# Side-chain chemistry at a nanobody interface with YbeY

A surface that mixes carboxylates, exposed nonpolar side chains and an open strand edge poses a demanding chemical problem: a binder must fit its shape while compensating for the water stripped from its polar groups. The site examined here, on the endoribonuclease YbeY from Verrucomicrobiota, had all of these features. Every structure and binding outcome described below came from computation, and none was measured.

The target sequence was: MSQIQLEINNRYKQLLDPESATVTLFTAIEASGHFPIQSGELSIVFVGDPEIGQIHDDFMDDPSPTDVITFPADPEMDFAGEIIVSVDHAIRKSKELDLPLTRELSLYLVHGWLHLAGYDDLNEADRAEMRKAEQIALDLIDAHGAPVDFKLA

The starting nanobody sequence was: EVQLVESGGGLVQAGGSLRLFCAASGFTFTDHPMAWLRQAPGKRREWVAYINTNGRPKYADSVRDRFTISRDNAKNTVSLQMNSLKPEDTAIYFCAALKIYRSLSGSSTRFEMHWGQGTQVTVSS

Backbone model:
């Protein structure tokens, strides 16, 4: 029985119906048991650079956009956390790296989940462990068998 | 060890005012954004107001123009002045300190929150 209830809010108009891909991705990670997180509602928000920059500016006086923002769990509220990703950032980065959008956006979602699972990337050693865990998670998603596909209009 | 102690809650009639206080210790207060959140019975904890390290405030739409958040860096305190209170404002109010983590590259941001015990505010009609 799943311990995570996904709430998916797509605020990025050009991103087509990301719910199925997001559910498939996190179902694969949860089913693996490799990276447990707090049970409850996990909020996933797809935004553009202006909105993620506004969130960043509100807390940090820095309006520059980022790829991922993660808010922590609240066990007393049955809340597993919130992962906010910039689709604009993923589009730019995927073009820069010549990789599929799906791979880049999946990485942002995995990164957010891994933060909730206790991983960090504040120094080189922590970053190395995060990179290994990201690859393990992406491999688990690929092995799960159901397709993950993020599409633009 | 982060410690946040809220005070100033109580019973007040609709239209009245109340001022909440939060005493903070165990961390470098000036380096952290601070927030007030609230939890009404049967509802999720929600953001009420936050104030960044430079003193710039932001408010939830439901409390804008009625509530004022402020911080006193010399005393390590945060306060919430609540005016024109409504029964819908009835909740446990929590002080929170936000710890901000940026990735080594600066490309991603993670927040960690530390909470106080909360103080009850009850607004009678």
């Amino acid at each position: 029985m799943s311990q995570i209830q996904l709430e998916i809010n797509n605020r990025y108009k050009q991103l087509l119906d990301p719910e199925s891909a997001t559910v498939t991705l996190f179902t694969a990670i949860e089913a693996s048991g490799h990276f447990p997180i707090q049970s409850g509602e996990l909020s996933i928000v797809f935004v553009g650079d202006p909105e993620i920059g506004q969130i960043h500016d509100d807390f940090m006086d820095d309006p520059s956009p980022t790829d991922v923002i993660t808010f922590p769990a609240d066990p007393e509220m049955d809340f597993a956390g919130e992962i906010i990703v910039s689709v604009d950032h993923a589009i730019r980065k995927s073009k820069e790296l010549d990789l599929p959008l799906t791979r880049e956006l999946s990485l942002y979602l995995v990164h957010g989940w891994l933060h909730l699972a206790g991983y960090d990337d504040l120094n080189e050693a922590d970053r190395a462990e995060m990179r290994k865990a990201e690859q393990i998670a992406l491999d688990l998603i690929d092995a799960h068998g159901a397709p993950v596909d993020f599409k633009l209009a | 060890e982060v410690q946040l102690v809220e005070s100033g809650g109580g019973l007040v009639q609709a239209g009245g005012s109340l001022r909440l206080f939060c005493a903070a210790s165990g961390f470098t207060f000036t380096d952290h954004p601070m927030a007030w959140l609230r939890q009404a019975p049967g509802k999720r904890r929600e953001w009420v107001a936050y104030i960044n390290t430079n003193g710039r405030p932001k408010y939830a739409d439901s409390v804008r123009d009625r509530f004022t958040i402020s911080r006193d860096n010399a005393k390590n305190t945060v306060s919430l002045q609540m005016n024109s209170l409504k029964p819908e404002d009835t909740a446990i109010y929590f002080c929170a300190a936000l710890k901000i983590y940026r990735s080594l590259s600066g490309s991603s941001t993670r927040f960690e929150m530390h909470w106080g015990q909360g103080t009850q505010v009850t607004v009678s009609s």

Residues were numbered sequentially along each chain, without an antibody numbering scheme. In the starting model, the nanobody's CDR3 loop paired with the target backbone between Asp67 and Thr70, CDR2 faced the acidic stretch around target Phe59, and framework residues reached target Glu41, Asp74 and Met77. Each round compared a variant with the parent sequence, meaning the best design up to that point.

## The acidic stretch and the adjoining strand

Round 1 introduced p.Asn54Arg in CDR2, and predicted binding was essentially unchanged. Asn54 had formed a hydrogen bond with target Asp61, whereas arginine simply lay against that residue. The added positive charge produced no salt bridge despite the nearby carboxylate, and the parent sequence was retained.

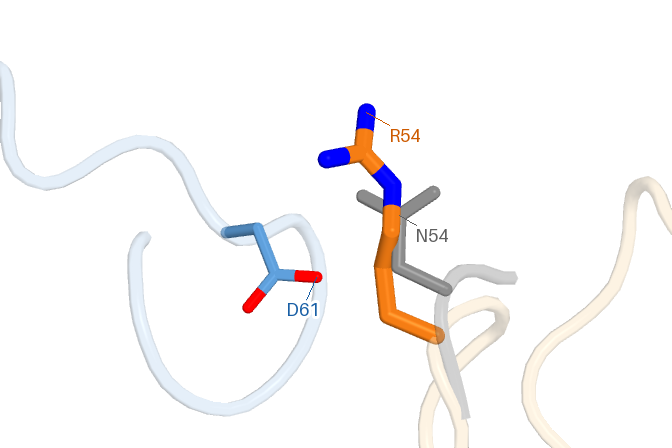
The p.Asn54Arg replacement beside target Asp61, with the old side chain in gray, the new one in orange and target residues in blue. Throughout, dashed lines are the polar contacts of just the one model drawn; the text counts only contacts that most of the models share.

In round 2, the CDR3 replacement p.Thr109Leu was predicted to strengthen binding greatly. Threonine had touched and hydrogen-bonded to target His56. Leucine gave up that bond but packed against target His56, Met60, Thr66 and Ile69, preserving the backbone hydrogen bonds to Val68 and Thr70. Filling this largely nonpolar space between helix and strand probably outweighed the lost polar interaction, although contacts also shifted elsewhere. The variant became the parent sequence.

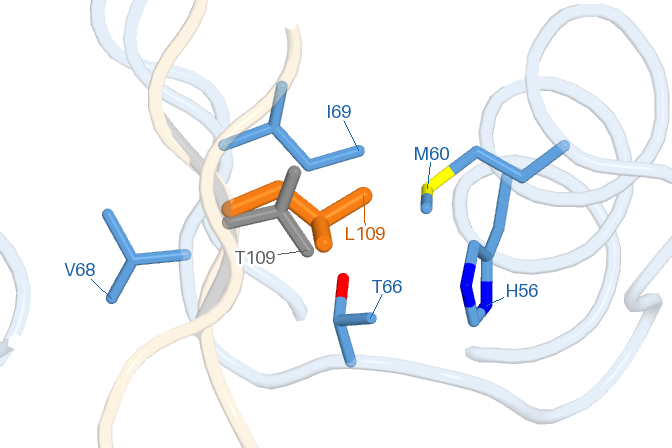
The p.Thr109Leu replacement among target His56, Met60, Thr66, Val68 and Ile69.

Round 3 combined p.Pro33Val in CDR1 with p.Tyr50Met in CDR2, and the pair outperformed the parent sequence in silico. Valine rested against target Phe59, which proline had only grazed. Methionine maintained contact with the same ring while surrendering tyrosine's hydrogen bond to the backbone of target Asp58. A closer nonpolar fit around Phe59 was a plausible cause, though neither replacement could be credited alone. Both were carried forward.

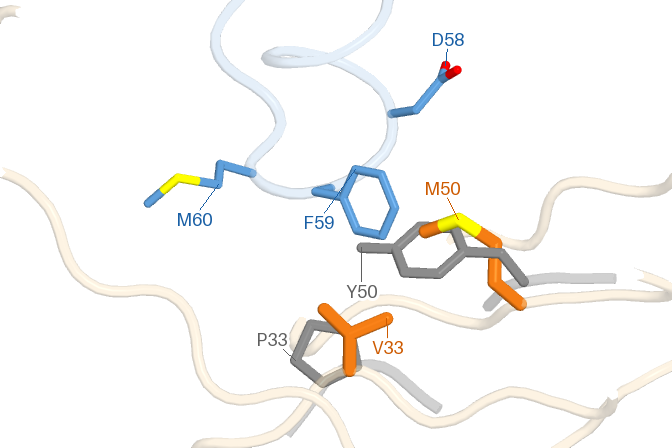
The p.Pro33Val and p.Tyr50Met replacements with target Asp58, Phe59 and Met60.

## CDR3 along the strand and the Leu122 loop

Together, p.Tyr101Leu and p.Leu109Ser were predicted to weaken binding severely in round 4. Leu101 still touched target Leu122, as tyrosine had. Ser109 kept the backbone pairing and hydrogen-bonded to target His56, but lost all of leucine's packing. The vacated space seemed the likelier cause, although the paired replacements left this unproven, and neither was kept.

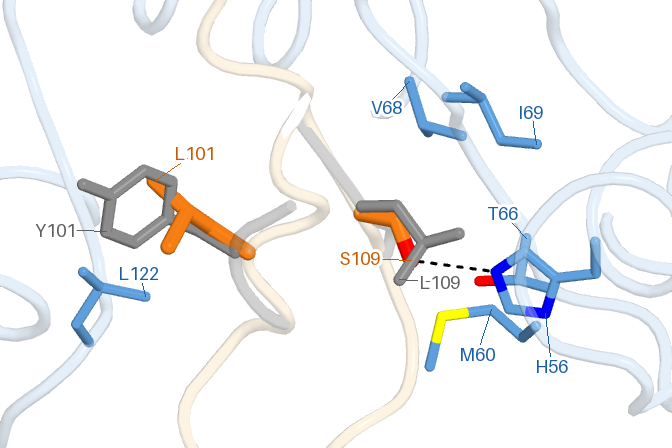
The p.Tyr101Leu and p.Leu109Ser replacements with target His56, Met60, Thr66, Val68, Ile69 and Leu122.

The round 5 variant, carrying p.Tyr101Val and p.Leu104Asn, underperformed by a wide margin in silico. Val101 remained against target Leu122. Asn104 retained the backbone bond to target Asp121 and added a hydrogen bond to the Leu122 backbone, but no longer covered Asn123, Glu124 and Arg127 as leucine had. The new bond may have been poor compensation for that packing, or the smaller residue at position 101 may have been costly. The parent sequence stood.

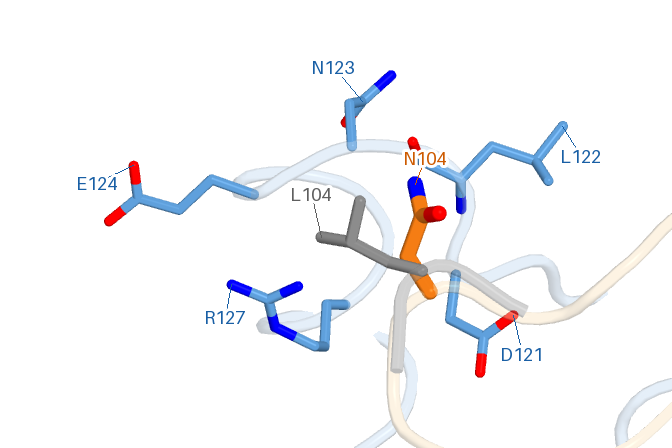
The p.Leu104Asn replacement beside target Asp121, Leu122, Asn123, Glu124 and Arg127.

Round 6 tested p.Phe111Ile, which was predicted to boost binding. Phenylalanine had contacted target Phe59, Ile69 and Phe71. Isoleucine stayed against the aromatic rings, exchanged Ile69 for Pro72 and preserved the backbone bond to Thr70, while binder Leu98 gained contact with target Phe59. The smaller, branched side chain perhaps allowed this hydrophobic cluster to settle more comfortably. Ile111 entered the parent sequence.

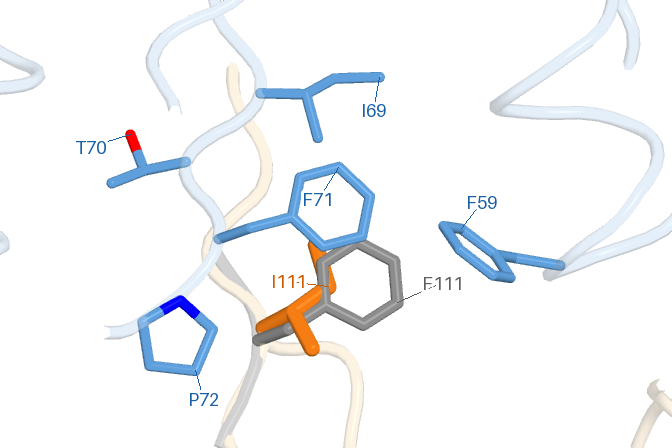
The p.Phe111Ile replacement among target Phe59, Ile69, Thr70, Phe71 and Pro72.

In round 7, p.Ile100Tyr with p.Leu109Val was predicted to diminish binding sharply. Tyr100 kept isoleucine's contacts with target Phe59 and Met60, and added packing and a hydrogen bond at His56. Val109 held the backbone pairing, but its side chain reached only target Ile69, leaving His56, Met60 and Thr66. Whatever tyrosine contributed apparently failed to offset the shorter side chain at position 109, and both replacements were dropped.

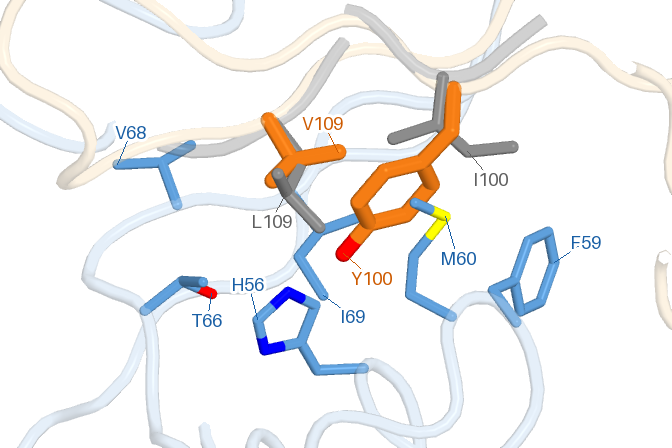
The p.Ile100Tyr and p.Leu109Val replacements with target His56, Phe59, Met60, Thr66, Val68 and Ile69.

## Polar contacts with the aspartates and histidines

The CDR2 replacement p.Asn52Thr underperformed in silico in round 8. Asparagine had hydrogen-bonded to both target Asp61 and the backbone of Asp58. Threonine bonded to and touched Asp61 but lost the backbone link, and binder Ile111 drew away from target Phe59. The longer amide probably spanned these polar partners better than a hydroxyl could, and Asn52 was retained.

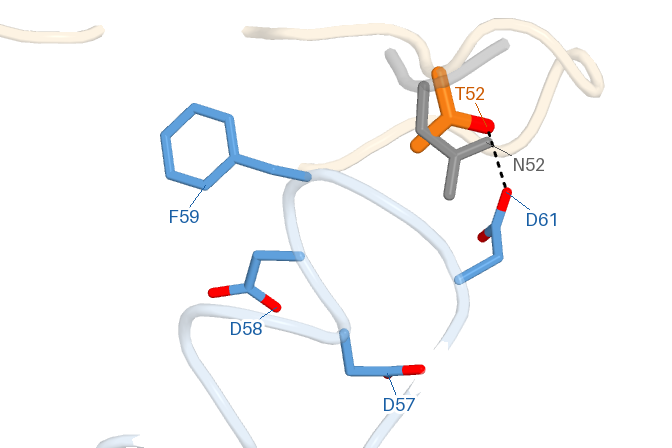
The p.Asn52Thr replacement beside target Asp57, Asp58, Phe59 and Asp61.

Round 9 paired p.Arg56His with p.Arg102Lys and roughly matched the parent sequence in silico, without displacing it. In CDR2, the new histidine lost arginine's salt bridges to target Asp57 and Asp61 and its bond to the Asp57 backbone, instead touching and hydrogen-bonding to Asp61. In CDR3, lysine reproduced arginine's contacts with target His56, Met60 and Asp62. The lost salt bridges appeared to offer little net advantage, as is common where water competes for charged groups.

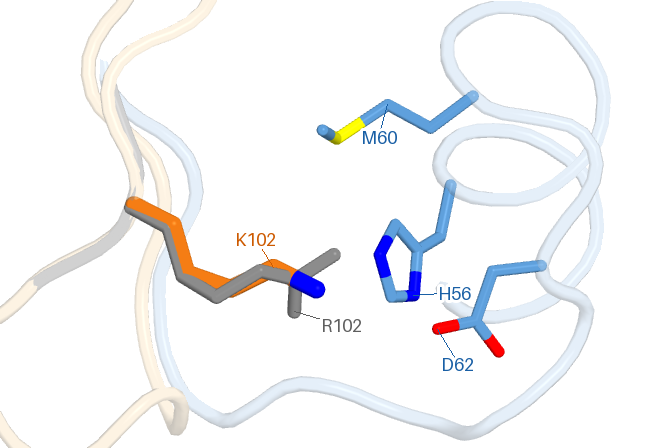
The p.Arg102Lys replacement near target His56, Met60 and Asp62.

In round 10, p.Ser108Tyr in CDR3 was predicted to weaken binding drastically. Serine had sat against target Val68 and hydrogen-bonded to His111. Tyrosine lost that bond, lay against target Val68, His111 and His115, and bonded to Thr70, while binder Ile111 lost contact with target Phe59. Despite its additional contacts, the ring may have crowded a recess suited to a small polar group. Serine stayed.

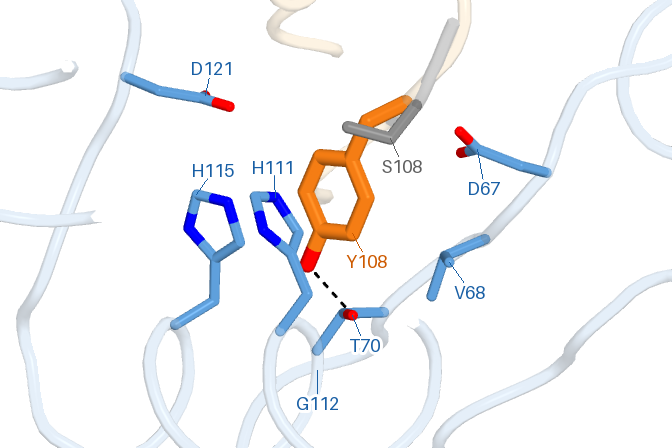
The p.Ser108Tyr replacement among target Asp67, Val68, Thr70, His111, Gly112, His115 and Asp121.

## The target loops around Asp62 and Leu122

Round 11 brought p.Asn54Pro together with p.Tyr101Phe, a combination predicted to diminish binding. Proline lost the hydrogen bond to target Asp61 and scarcely reached it, while phenylalanine kept the contact with target Leu122. Because Arg54 had lost the same bond without penalty, that loss was an insufficient explanation. Proline's backbone constraint or removal of the tyrosine hydroxyl may have mattered, but the contacts did not settle the question. Neither replacement was adopted.

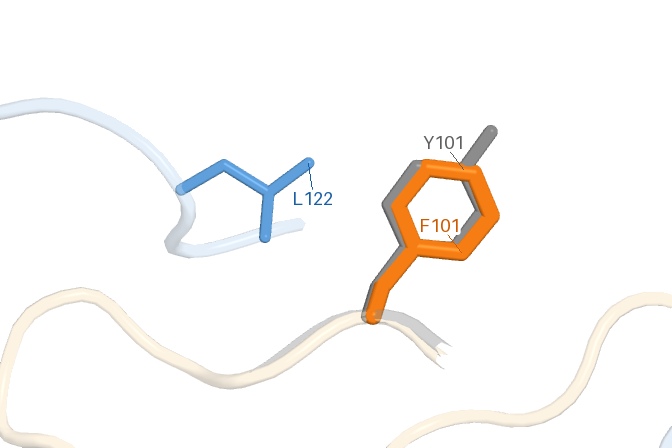
The p.Tyr101Phe replacement next to target Leu122.

With p.Leu104Phe in round 12, predicted binding stayed about level. Phenylalanine preserved leucine's backbone bond to target Asp121 and its packing across Asn123, Glu124 and Arg127, and also touched Leu122. Either sizeable hydrophobic residue seemed able to cover the carbon-rich portions of these polar side chains. The parent sequence kept leucine.

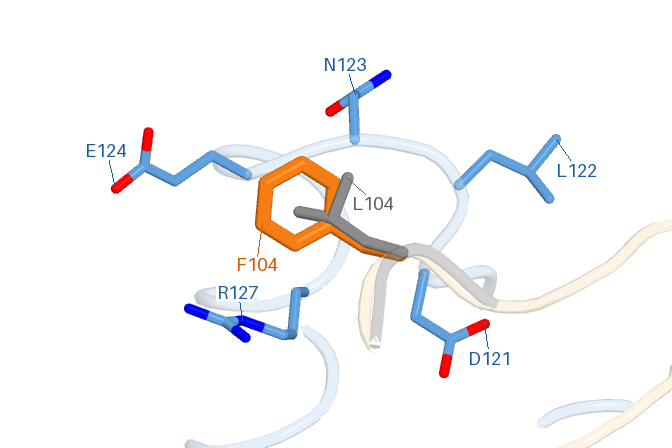
The p.Leu104Phe replacement beside target Asp121, Leu122, Asn123, Glu124 and Arg127.

In round 13, p.Arg102Tyr performed on a par with the parent sequence in silico and was not carried forward. Tyrosine retained the hydrogen bond to target His56 and the contact with Met60, and added packing against His56, but lost the salt bridge to Asp62. Binder Leu109 also slipped from target Met60 and Thr66. The ring may have compensated locally, and a positive charge at position 102 appeared dispensable.

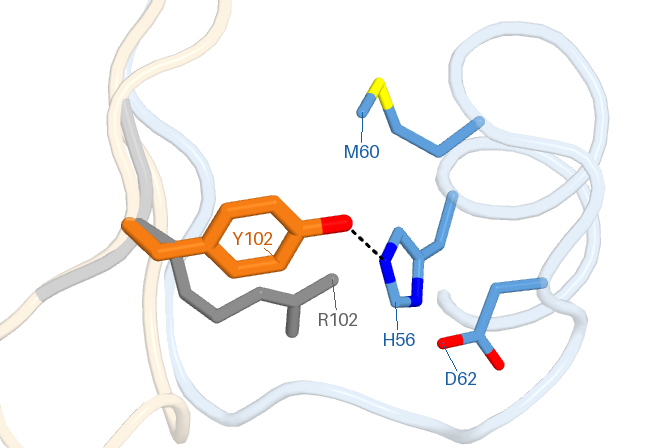
The p.Arg102Tyr replacement near target His56, Met60 and Asp62.

## Between the His56 helix and the strand edge

The round 14 replacements, p.Lys58Gln and p.Leu109Asn, were predicted to weaken binding greatly and were discarded. In CDR2, glutamine still touched target Asp58 but could not preserve lysine's salt bridge. Asn109 kept only the backbone bonds to target Val68 and Thr70. Since asparagine approaches leucine in size, its loss of packing suggested that nonpolar character mattered here, although the missing salt bridge could have contributed to the outcome.

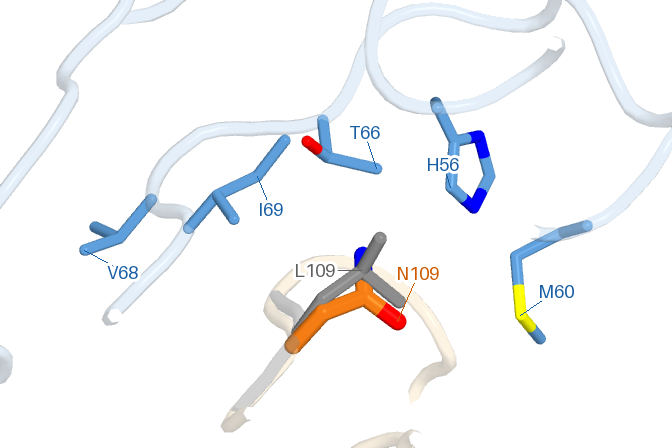
The p.Leu109Asn replacement among target His56, Met60, Thr66, Val68 and Ile69.

Round 15 joined p.Arg56Tyr to p.Ser107Tyr, and the variant underperformed in silico. Tyr56 merely leaned on target Asp61, without arginine's salt bridges or hydrogen bond. Tyr107 kept the backbone pairing with target Asp67 but lost serine's side-chain bond to it. Either loss might have been responsible, since the histidine tolerated earlier at binder position 56 had still supplied a hydrogen bond. The parent sequence was unchanged.

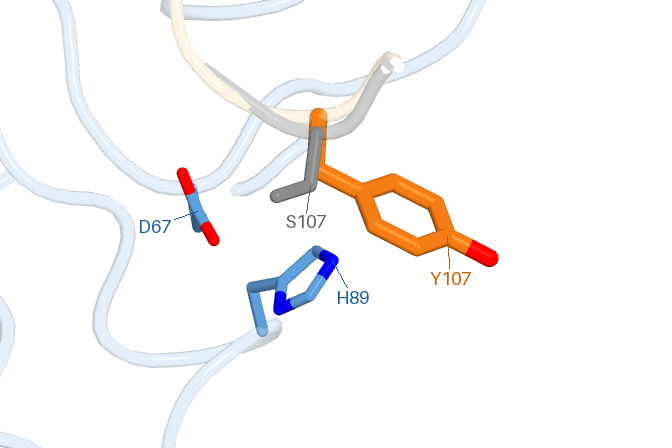
The p.Ser107Tyr replacement with target Asp67 and His89.

Tested alone in round 16, p.Leu109Val was predicted to diminish binding severely. Valine preserved the backbone pairing and the contact with target Ile69 but fell short of His56, Met60 and Thr66. Binder Asn52 also lost its bond to the target Asp58 backbone, and binder Ile111 its contact with target Phe59. Hydrophobicity without leucine's reach thus seemed inadequate, and this replacement alone could have accounted for round 7. Leucine was retained.

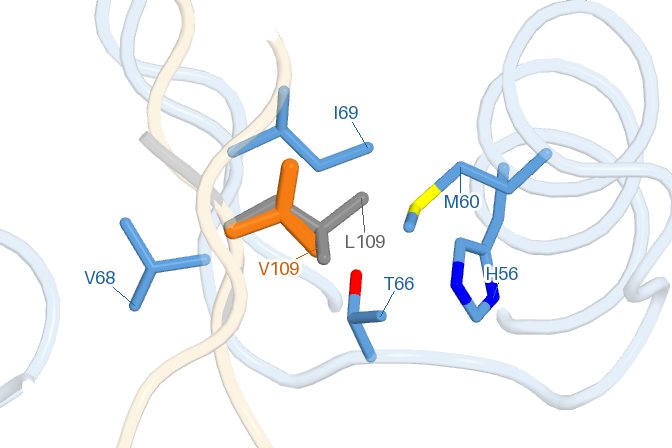
The p.Leu109Val replacement among target His56, Met60, Thr66, Val68 and Ile69.

In round 17, p.Arg102Leu made no appreciable difference to predicted binding. Leucine abandoned arginine's interactions with target His56, Met60 and Asp62 and only brushed Leu122. Taken with the lysine and tyrosine variants, this suggested that position 102 contributed little overall, however well connected arginine looked. The parent sequence again stood.

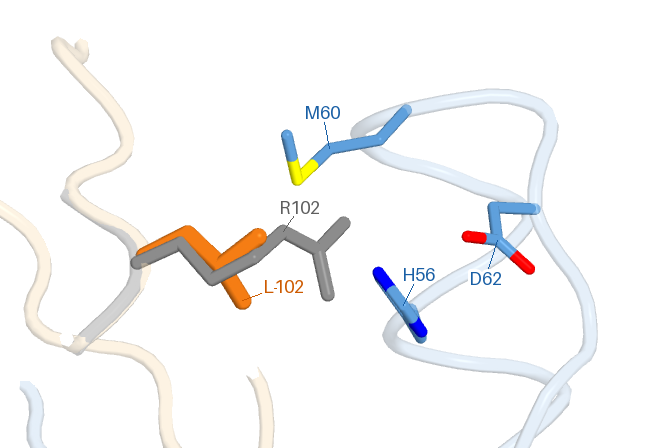
The p.Arg102Leu replacement near target His56, Met60 and Asp62.

## The interface as a whole

The best design of the series was the round 6 variant, which carried p.Pro33Val, p.Tyr50Met, p.Thr109Leu and p.Phe111Ile. It far outperformed the starting nanobody in silico, and its interface was predicted with confidence.

Its sequence was: EVQLVESGGGLVQAGGSLRLFCAASGFTFTDHVMAWLRQAPGKRREWVAMINTNGRPKYADSVRDRFTISRDNAKNTVSLQMNSLKPEDTAIYFCAALKIYRSLSGSSLRIEMHWGQGTQVTVSS

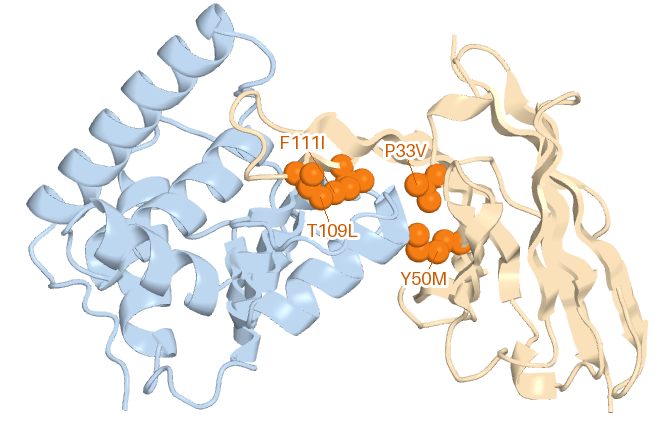
The whole final complex, with the target in pale blue, the binder in pale orange and the side chains that differ from the start as orange spheres.

The predictions favored a binder whose CDR3 backbone paired with target Asp67, Val68 and Thr70 while its side chains fitted the surrounding surface. The clearest preference was for leucine at binder position 109, nonpolar and long enough to reach from the strand to target His56 and Met60. Around target Phe59, they favored isoleucine over phenylalanine at binder position 111, and Val33 with Met50 as a pair. Leucine and phenylalanine served about equally at binder position 104.

Among the binder's polar residues, the models preferred a small Ser108 bonded to target His111, and Asn52 spanning target Asp58 and Asp61. Charge counted for less than the acidic surface implied: adding it at binder position 54 or removing it at position 102 changed little. Evidence for keeping binder Lys58, Tyr101 and Ser107, and for avoiding Pro54, Tyr56 and Asn104, came only from paired replacements and remained tentative. The choices that the predictions most clearly disfavored were a bulky ring at position 108 and a short or polar side chain at position 109.